The target is a bacterial HigB family toxin from a type II toxin-antitoxin system.

Target sequence: MHIISKKRLKEFSQQHPKSESNLETWYKIVNKAKWENFVQLRQVFPSADLVGNFTVFNVSGNNYRLIALVDYQYQEVYIRHILTHAEYDKQNWKQDPWYT

Starting minibinder: ENLREKVERLIREVKSREWREIMRRALRRGEEIVRNAKGASEEKKRKMLESWLQALKDDLELIEEEEAKQ

Co-folded model of the target and the binder:
């Protein structure tokens, strides 16, 4: 699936250097994937969750959350937020206009 | 040049045909979703589109930097 935006991955990796390896692994898996639905996605990422229209991935166990809009029809993944688990728990990401 | 015009220009300047098609499709898809966001205020639709266009612009600039190294 095509991933937009790689800049958000690079920016988060710079601020959190220990996340770089796990974010790169996440990117490689998703880039090669051709999932048709969330069920197939969860077979690869068992702890992924649907929260509204967003898919939330656990990266580095419980350390980071990657929040994406997944378009299975167009095979595109739009990264909305990458957060520490503490930032995720504050729920400020729900103020994203794309969240429904 | 507004943000949408800049995104369209950056897309035209992408040398990779594959990436150019991906980014054009992403632009059209984001605009379609915003247009069809029933119940959203015009202010919310504007913010949705602006954040989408900014994300596309950020990736297009990275593609430009990578292509300049080739």
């Amino acid at each position: 699936m095509h991933i937009i935006s790689k800049k958000r991955l690079k920016e988060f990796s710079q601020q959190h250097p220990k996340s770089e390896s796990n974010l790169e692994t996440w990117y490689k898996i998703v880039n090669k994937a051709k999932w048709e639905n969330f069920v197939q996605l969860r077979q690869v990422f068992p702890s992924a969750d649907l929260v509204g229209n967003f898919t939330v991935f656990n990266v580095s166990g419980n350390n980071y959350r990657l929040i994406a809009l997944v378009d299975y029809q167009y095979q595109e993944v739009y990264i909305r937020h990458i957060l520490t688990h503490a930032e995720y728990d504050k729920q400020n990401w729900k103020q994203d206009p794309w969240y429904t | 040049e507004n943000l949408r015009e800049k995104v369209e220009r950056l897309i035209r300047e992408v040398k990779s045909r594959e990436w150019r098609e991906i980014m054009r499709r992403a632009l059209r898809r984001g605009e379609e979703i915003v247009r069809n966001a029933k119940g959203a205020s015009e202010e919310k639709k504007r913010k949705m589109l602006e954040s989408w266009l900014q994300a596309l612009k950020d990736d297009l600039e990275l593609i430009e930097e990578e292509e300049a190294k080739q």

However plausible they look, the structures and binding effects that follow are all computed, not measured.

## Design 1: E18D

We begin with E18D, in the binder's helix 2, where the glutamate only grazes the target's H2. Compared with the parent, meaning the best design so far, this one comes out behind in the prediction. It has no reliable placement on the target. Aspartate keeps the charge and is just one carbon shorter, and so faint a contact does not explain the loss.

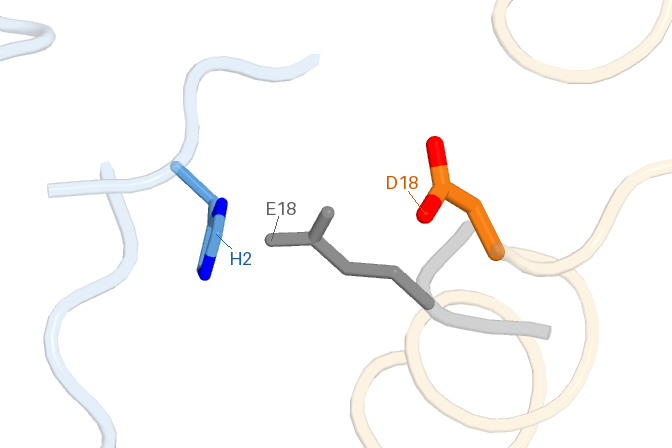
E18D laid onto the parent's pose, with the old side chain in gray, the new one in orange and the target's H2 in blue. Each close-up shows one of several predicted models, with close polar atoms joined by dashes; a bond that most other predictions lack is treated as absent in the text.

## Design 2: R29F+D58R

Now take R29F+D58R. In helix 2, R29 forms a salt bridge with the target's D71 and leans against its Y74. In helix 3, D58 pairs with the target's K7.

The predicted effect is negative, and we keep the parent. The new contacts are uncertain, but neither salt bridge can survive, and arginine would bring a positive charge toward a lysine. Either mutation could be responsible.

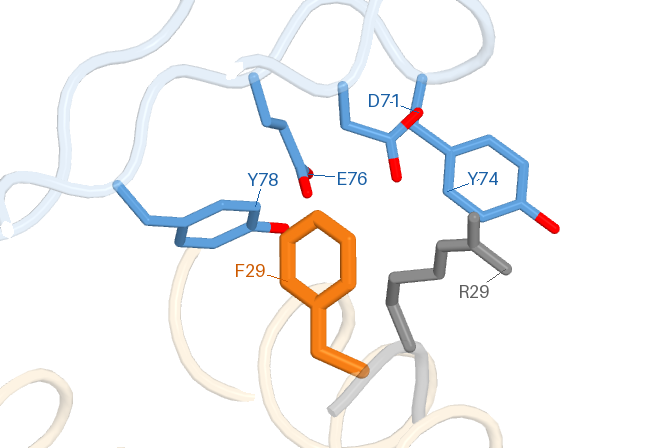
R29F overlaid on the parent's pose, beside the target's D71, Y74, E76 and Y78.

## Design 3: E32R+D59F

In E32R+D59F, we replace two acidic residues. E32, in helix 2, brushes the target's Y74. D59, in helix 3, rests against the target's I4 and S5 and hydrogen bonds to S5 and the backbone of K6.

The pair is predicted to be harmless but brings no gain, so the parent stays. R32 remains marginal, while F59 keeps the packing without the hydrogen bonds. Elsewhere, the binder's A26 meets the target's Y78, and R29 packs against the target's D71 and adds a salt bridge to E76, but L56 loses the target's I4. The gains and losses may simply cancel.

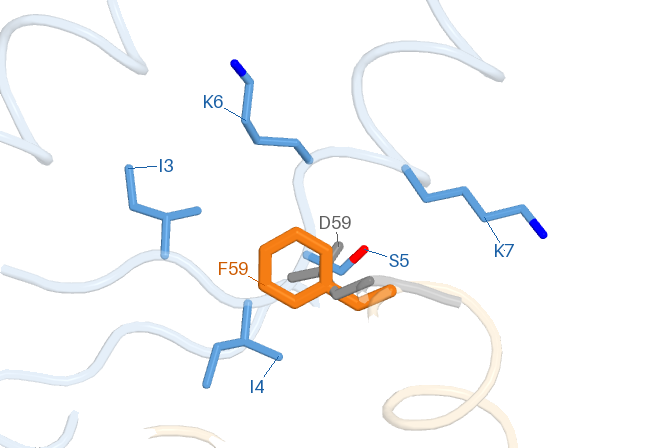
D59F beside the target's stretch from I3 to K7.

## Design 4: R29E+K47A

R29E+K47A changes the arginine that pairs with the target's D71, along with a helix 3 lysine that only just reaches the target's P97. This is computed to be strongly unfavorable, and no dependable complex emerges. Glutamate facing D71 would turn attraction into repulsion, which is a likely cause, though we cannot separate it from the loss of the lysine.

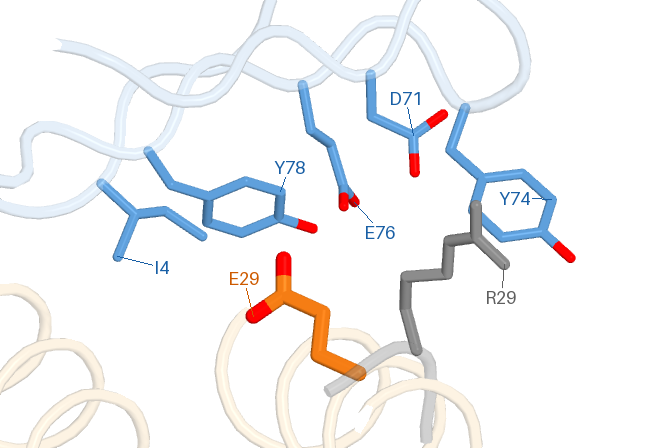
R29E superimposed on the parent's pose, near the target's D71, Y74 and E76.

## Design 5: E18M+M48L

With E18M+M48L, we revisit the glutamate near the target's H2 and also change M48 in helix 3. That methionine lies against the target's P97 and W98, with a hydrogen bond to W98 involving the backbone.

The design is expected to be a much weaker binder, and its position on the target is unresolved. Branched leucine may fit those rings less well than flexible methionine. But remember that position 18 is sensitive even to aspartate, so it may share the blame.

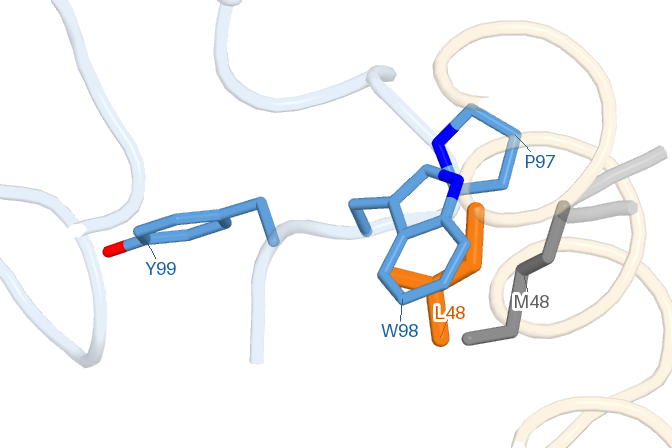
M48L laid onto the parent's pose, with the target's P97, W98 and Y99.

## Design 6: A26S+K44H

Consider A26S+K44H. In helix 2, A26 sits just within reach of the target's I4, E76 and Y78. In helix 3, K44 rests on the target's P97.

This design comes out ahead in the prediction and becomes the parent. S26 hydrogen bonds to the target's E76, while H44 keeps the packing on P97 and adds a hydrogen bond to its backbone. The target's Y78 also gains backbone hydrogen bonds with the binder's S51 and W52, and contact with A55. In exchange, the binder's R25 loses its salt bridge to the target's E76, and S51 its hydrogen bond to the target's R80. Well-placed polar groups probably help, though neither mutation can take the credit alone.

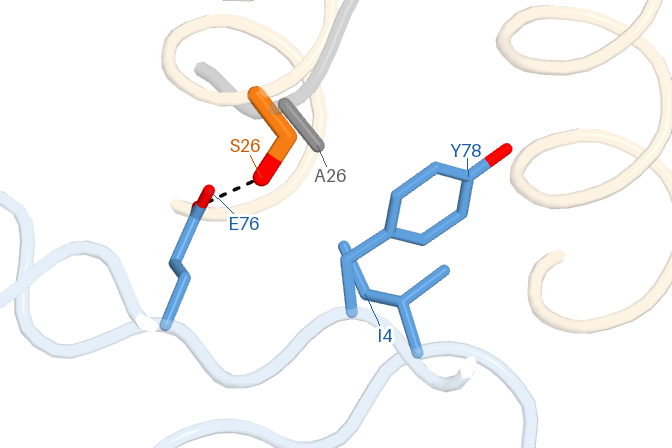
A26S among the target's I4, E76 and Y78.

## Design 7: K47L

In our new parent, K47 lies against the target's P97, and K47L puts leucine there. The mutation is predicted to be very harmful, leaving no trustworthy picture of the complex. You might expect leucine to suit a proline, but perhaps lysine's reach or charge matters more.

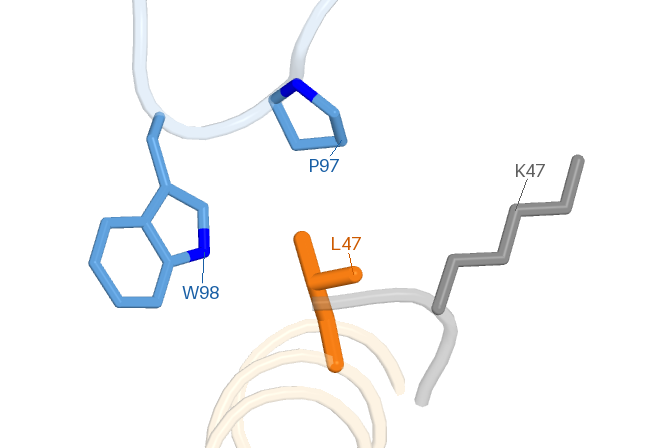
K47L next to the target's P97 and W98.

## Design 8: K47W

K47W offers the target's P97 an aromatic ring in place of that same lysine. It comes out far behind in the prediction, again without a settled binding geometry. Two quite different hydrophobic residues now fare poorly, suggesting that this position prefers a flexible chain with a charged tip. We keep K47.

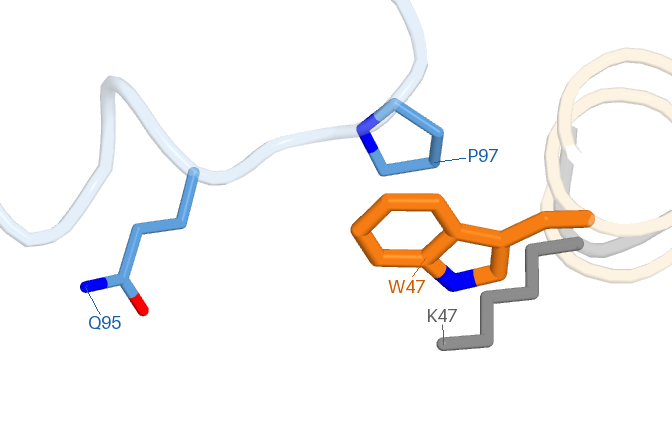
K47W near the target's Q95 and P97.

## Design 9: W52R

Further along helix 3, W52 sits against the target's Y78 and W98 and makes a backbone hydrogen bond with Y78. What happens with W52R?

The predicted effect is large and positive, and we carry R52 forward. Arginine keeps those contacts and adds a salt bridge to the target's E76. Its long chain and flat guanidinium group can lie against aromatic rings, much as tryptophan does, while supplying a charge. Here the credit belongs to a single mutation, and the likely reason is that E76 regains a positive partner.

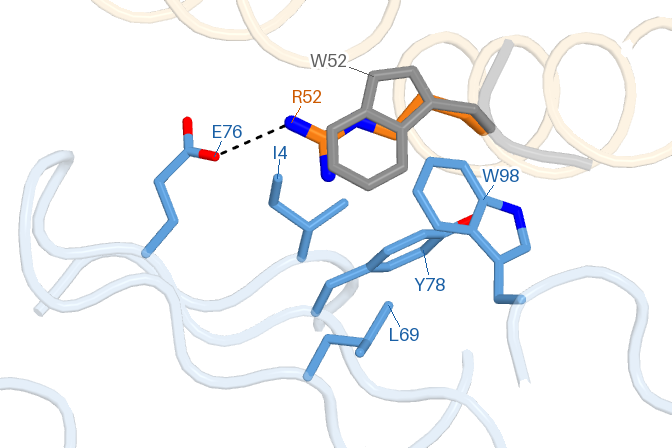
W52R with the target's E76, Y78 and W98, and nearby I4 and L69.

## Design 10: W19N+S26Y

Both mutations in W19N+S26Y fall in helix 2, where W19 contacts the target's H2 and S26 hydrogen bonds to the target's E76. The combination is computed to be highly unfavorable, and the parent stands.

N19 makes no consistent contact. Y26 touches the target's H2, I4 and E76, but its hydrogen bond now goes to H2. Losing the tryptophan, losing the bond to E76 or putting a large ring where small residues fit could each outweigh the added contacts.

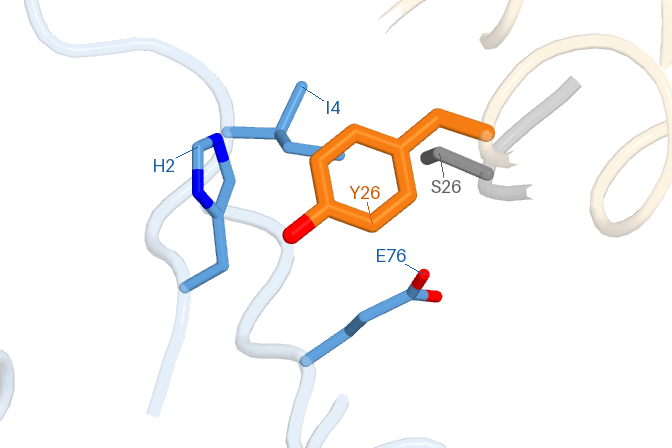
S26Y alongside the target's H2, I4 and E76.

## Design 11: R29E+S51Y

R29E+S51Y reverses the charge facing the target's D71 and enlarges S51, a helix 3 residue that hydrogen bonds with the target's Y78 and W98. We get a design expected to be a far weaker binder, with contacts too uncertain to read. Repulsion from D71 is again plausible, and tyrosine may also crowd the space that serine occupies.

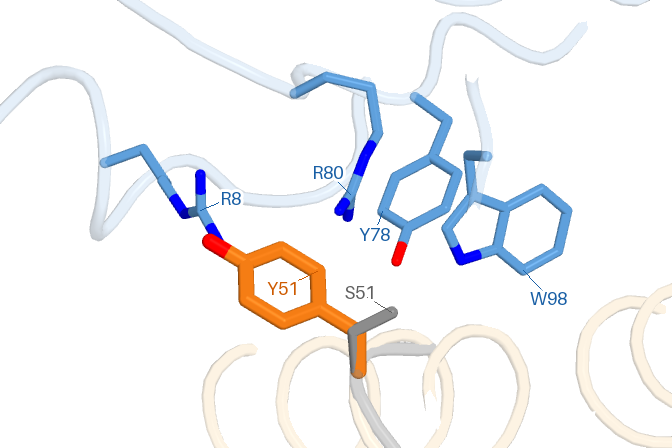
S51Y overlaid on the parent's pose, among the target's R8, Y78, R80 and W98.

## Design 12: I22S+S51L

In I22S+S51L, that serine becomes leucine, and we also shrink I22, which meets the target's H2 from helix 2. The predicted effect is strongly negative, and the binder cannot be placed with confidence. One mutation removes nonpolar surface and the other a hydroxyl. Both replacements of S51 fit a preference for something small and polar, but neither is tested alone.

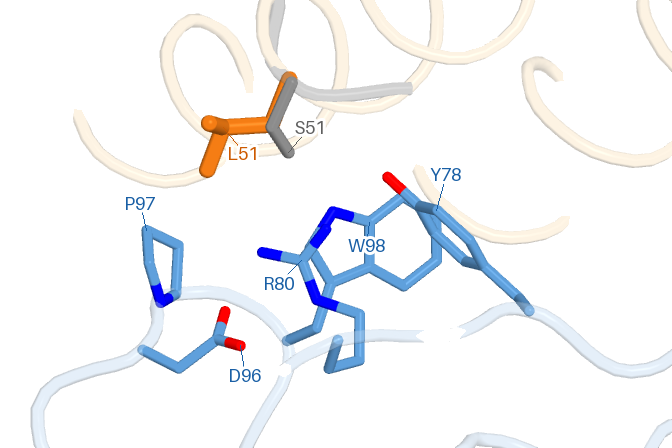
S51L set onto the parent's pose, near the target's Y78, R80 and W98.

## Design 13: I33L+H44R

I33L+H44R takes us to the loop at the target's C terminus. I33, in helix 2, touches the target's W98, while H44 rests on the target's P97 and hydrogen bonds to its backbone.

Together the mutations are predicted to be helpful, and this becomes the parent. L33 still touches W98. R44 retains both interactions with P97 and also bonds to the backbone of the target's Y99. Arginine's length and multiple donors suit a run of backbone carbonyls, which may explain the gain, although leucine could contribute too.

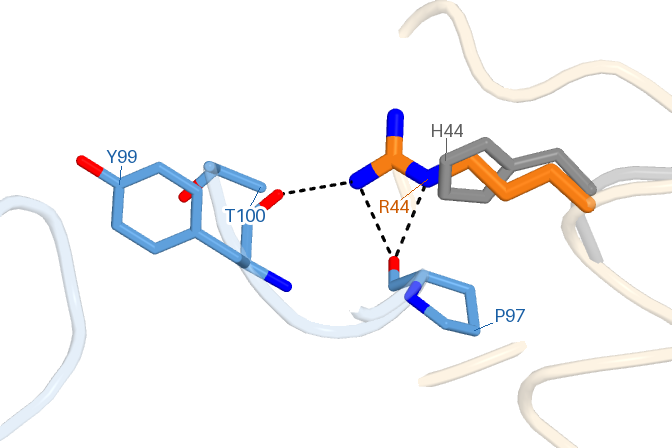
H44R beside the target's P97, Y99 and T100.

## Design 14: R29T+V34W

Back in helix 2, R29T+V34W changes the arginine contacting the target's D71 and Y74, and a valine that lies against the target's W98. This design falls far behind in the prediction, with no reliable arrangement of the two proteins. Threonine cannot make the salt bridge, and tryptophan may be too bulky for the valine's place.

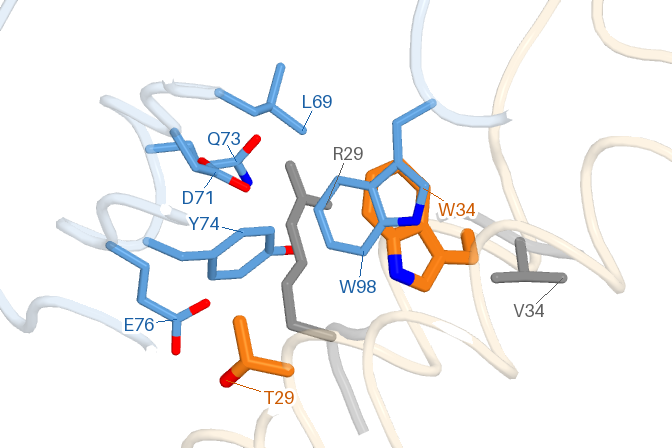
R29T+V34W with target residues including D71, Y74, E76 and W98.

## Design 15: L56A

In helix 3, L56 makes a hydrophobic contact with I4, on a target strand. L56A is computed to be very unfavorable, and the complex is poorly defined. Alanine is probably too short to reach I4. Yet design 3 loses that contact at no net cost, so leucine may also be supporting the binder's own fold.

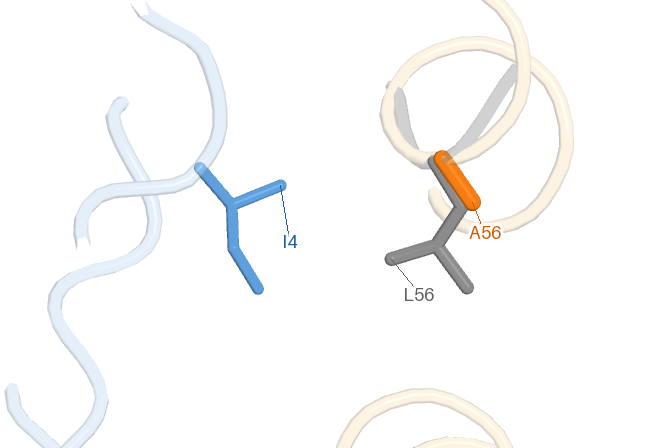
L56A superimposed on the parent's pose, opposite the target's I4.

## Design 16: E32Y+D59I

Now look at E32Y+D59I. E32 still skims the target's Y74, while D59 in this parent hydrogen bonds to the target's H2 and touches its S5.

The pair is predicted to be very harmful, and we have no dependable new contacts to inspect. Since phenylalanine is tolerated at 59 in design 3, losing aspartate is not a sufficient explanation. Isoleucine's branching near the backbone, the tyrosine at 32 or the different parent could all matter.

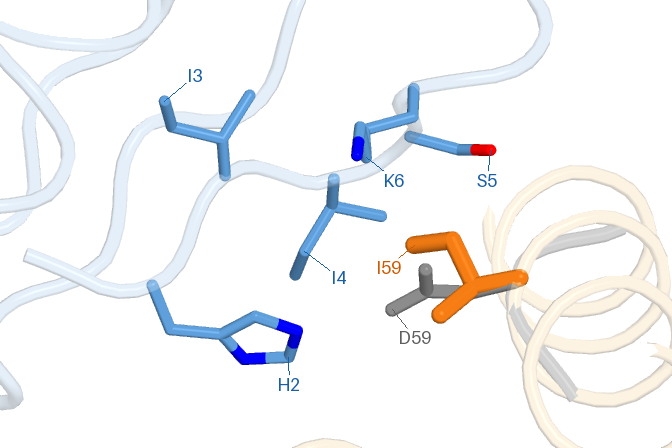
D59I laid onto the parent's pose, along the target's H2 to K6.

## What the target wants

The best design overall is design 13, which differs from the start by A26S+I33L+K44R+W52R and is expected to be a much stronger binder.

Final sequence: ENLREKVERLIREVKSREWREIMRRSLRRGEELVRNAKGASEERKRKMLESRLQALKDDLELIEEEEAKQ

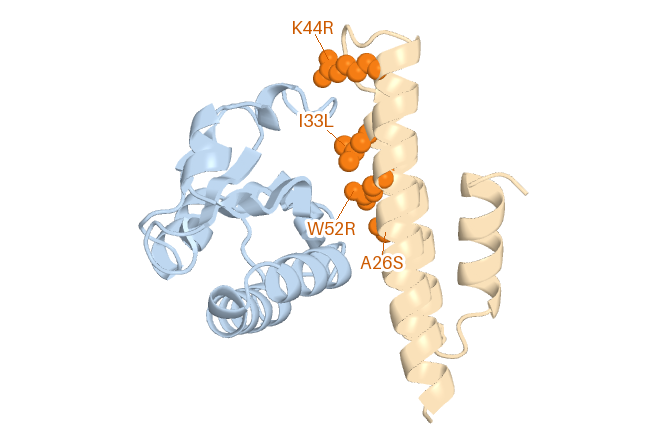
The final complex, with the target in pale blue, the binder in pale orange and the side chains changed from the start as orange spheres.

So what do the predictions favor? Facing the target's acidic strand residues, they favor arginine at binder position 29 for D71, and arginine at 52 for E76, with a small hydrogen bonding serine at 26 alongside. R52 is the clearest lesson, because it adds a charge partner while preserving contact with the target's Y78 and W98.

Around the target's P97 and W98, the favored binder supplies nonpolar surface from L33, V34 and M48, a flexible lysine at 47, a small hydroxyl at 51 and a donor at 44 that reaches the loop's backbone. Toward the target's N terminus, it keeps hydrophobic I22, L56 and L62, with D58 pairing with the target's K7 and D59 bonding to the target's H2.

The predictions argue most directly against shortening E18 or L56 and against leucine or tryptophan at 47. With less certainty, because the evidence comes from paired mutations, they also discourage replacing R29, putting a positive charge at 58 and adding bulk at 26, 34 or 51.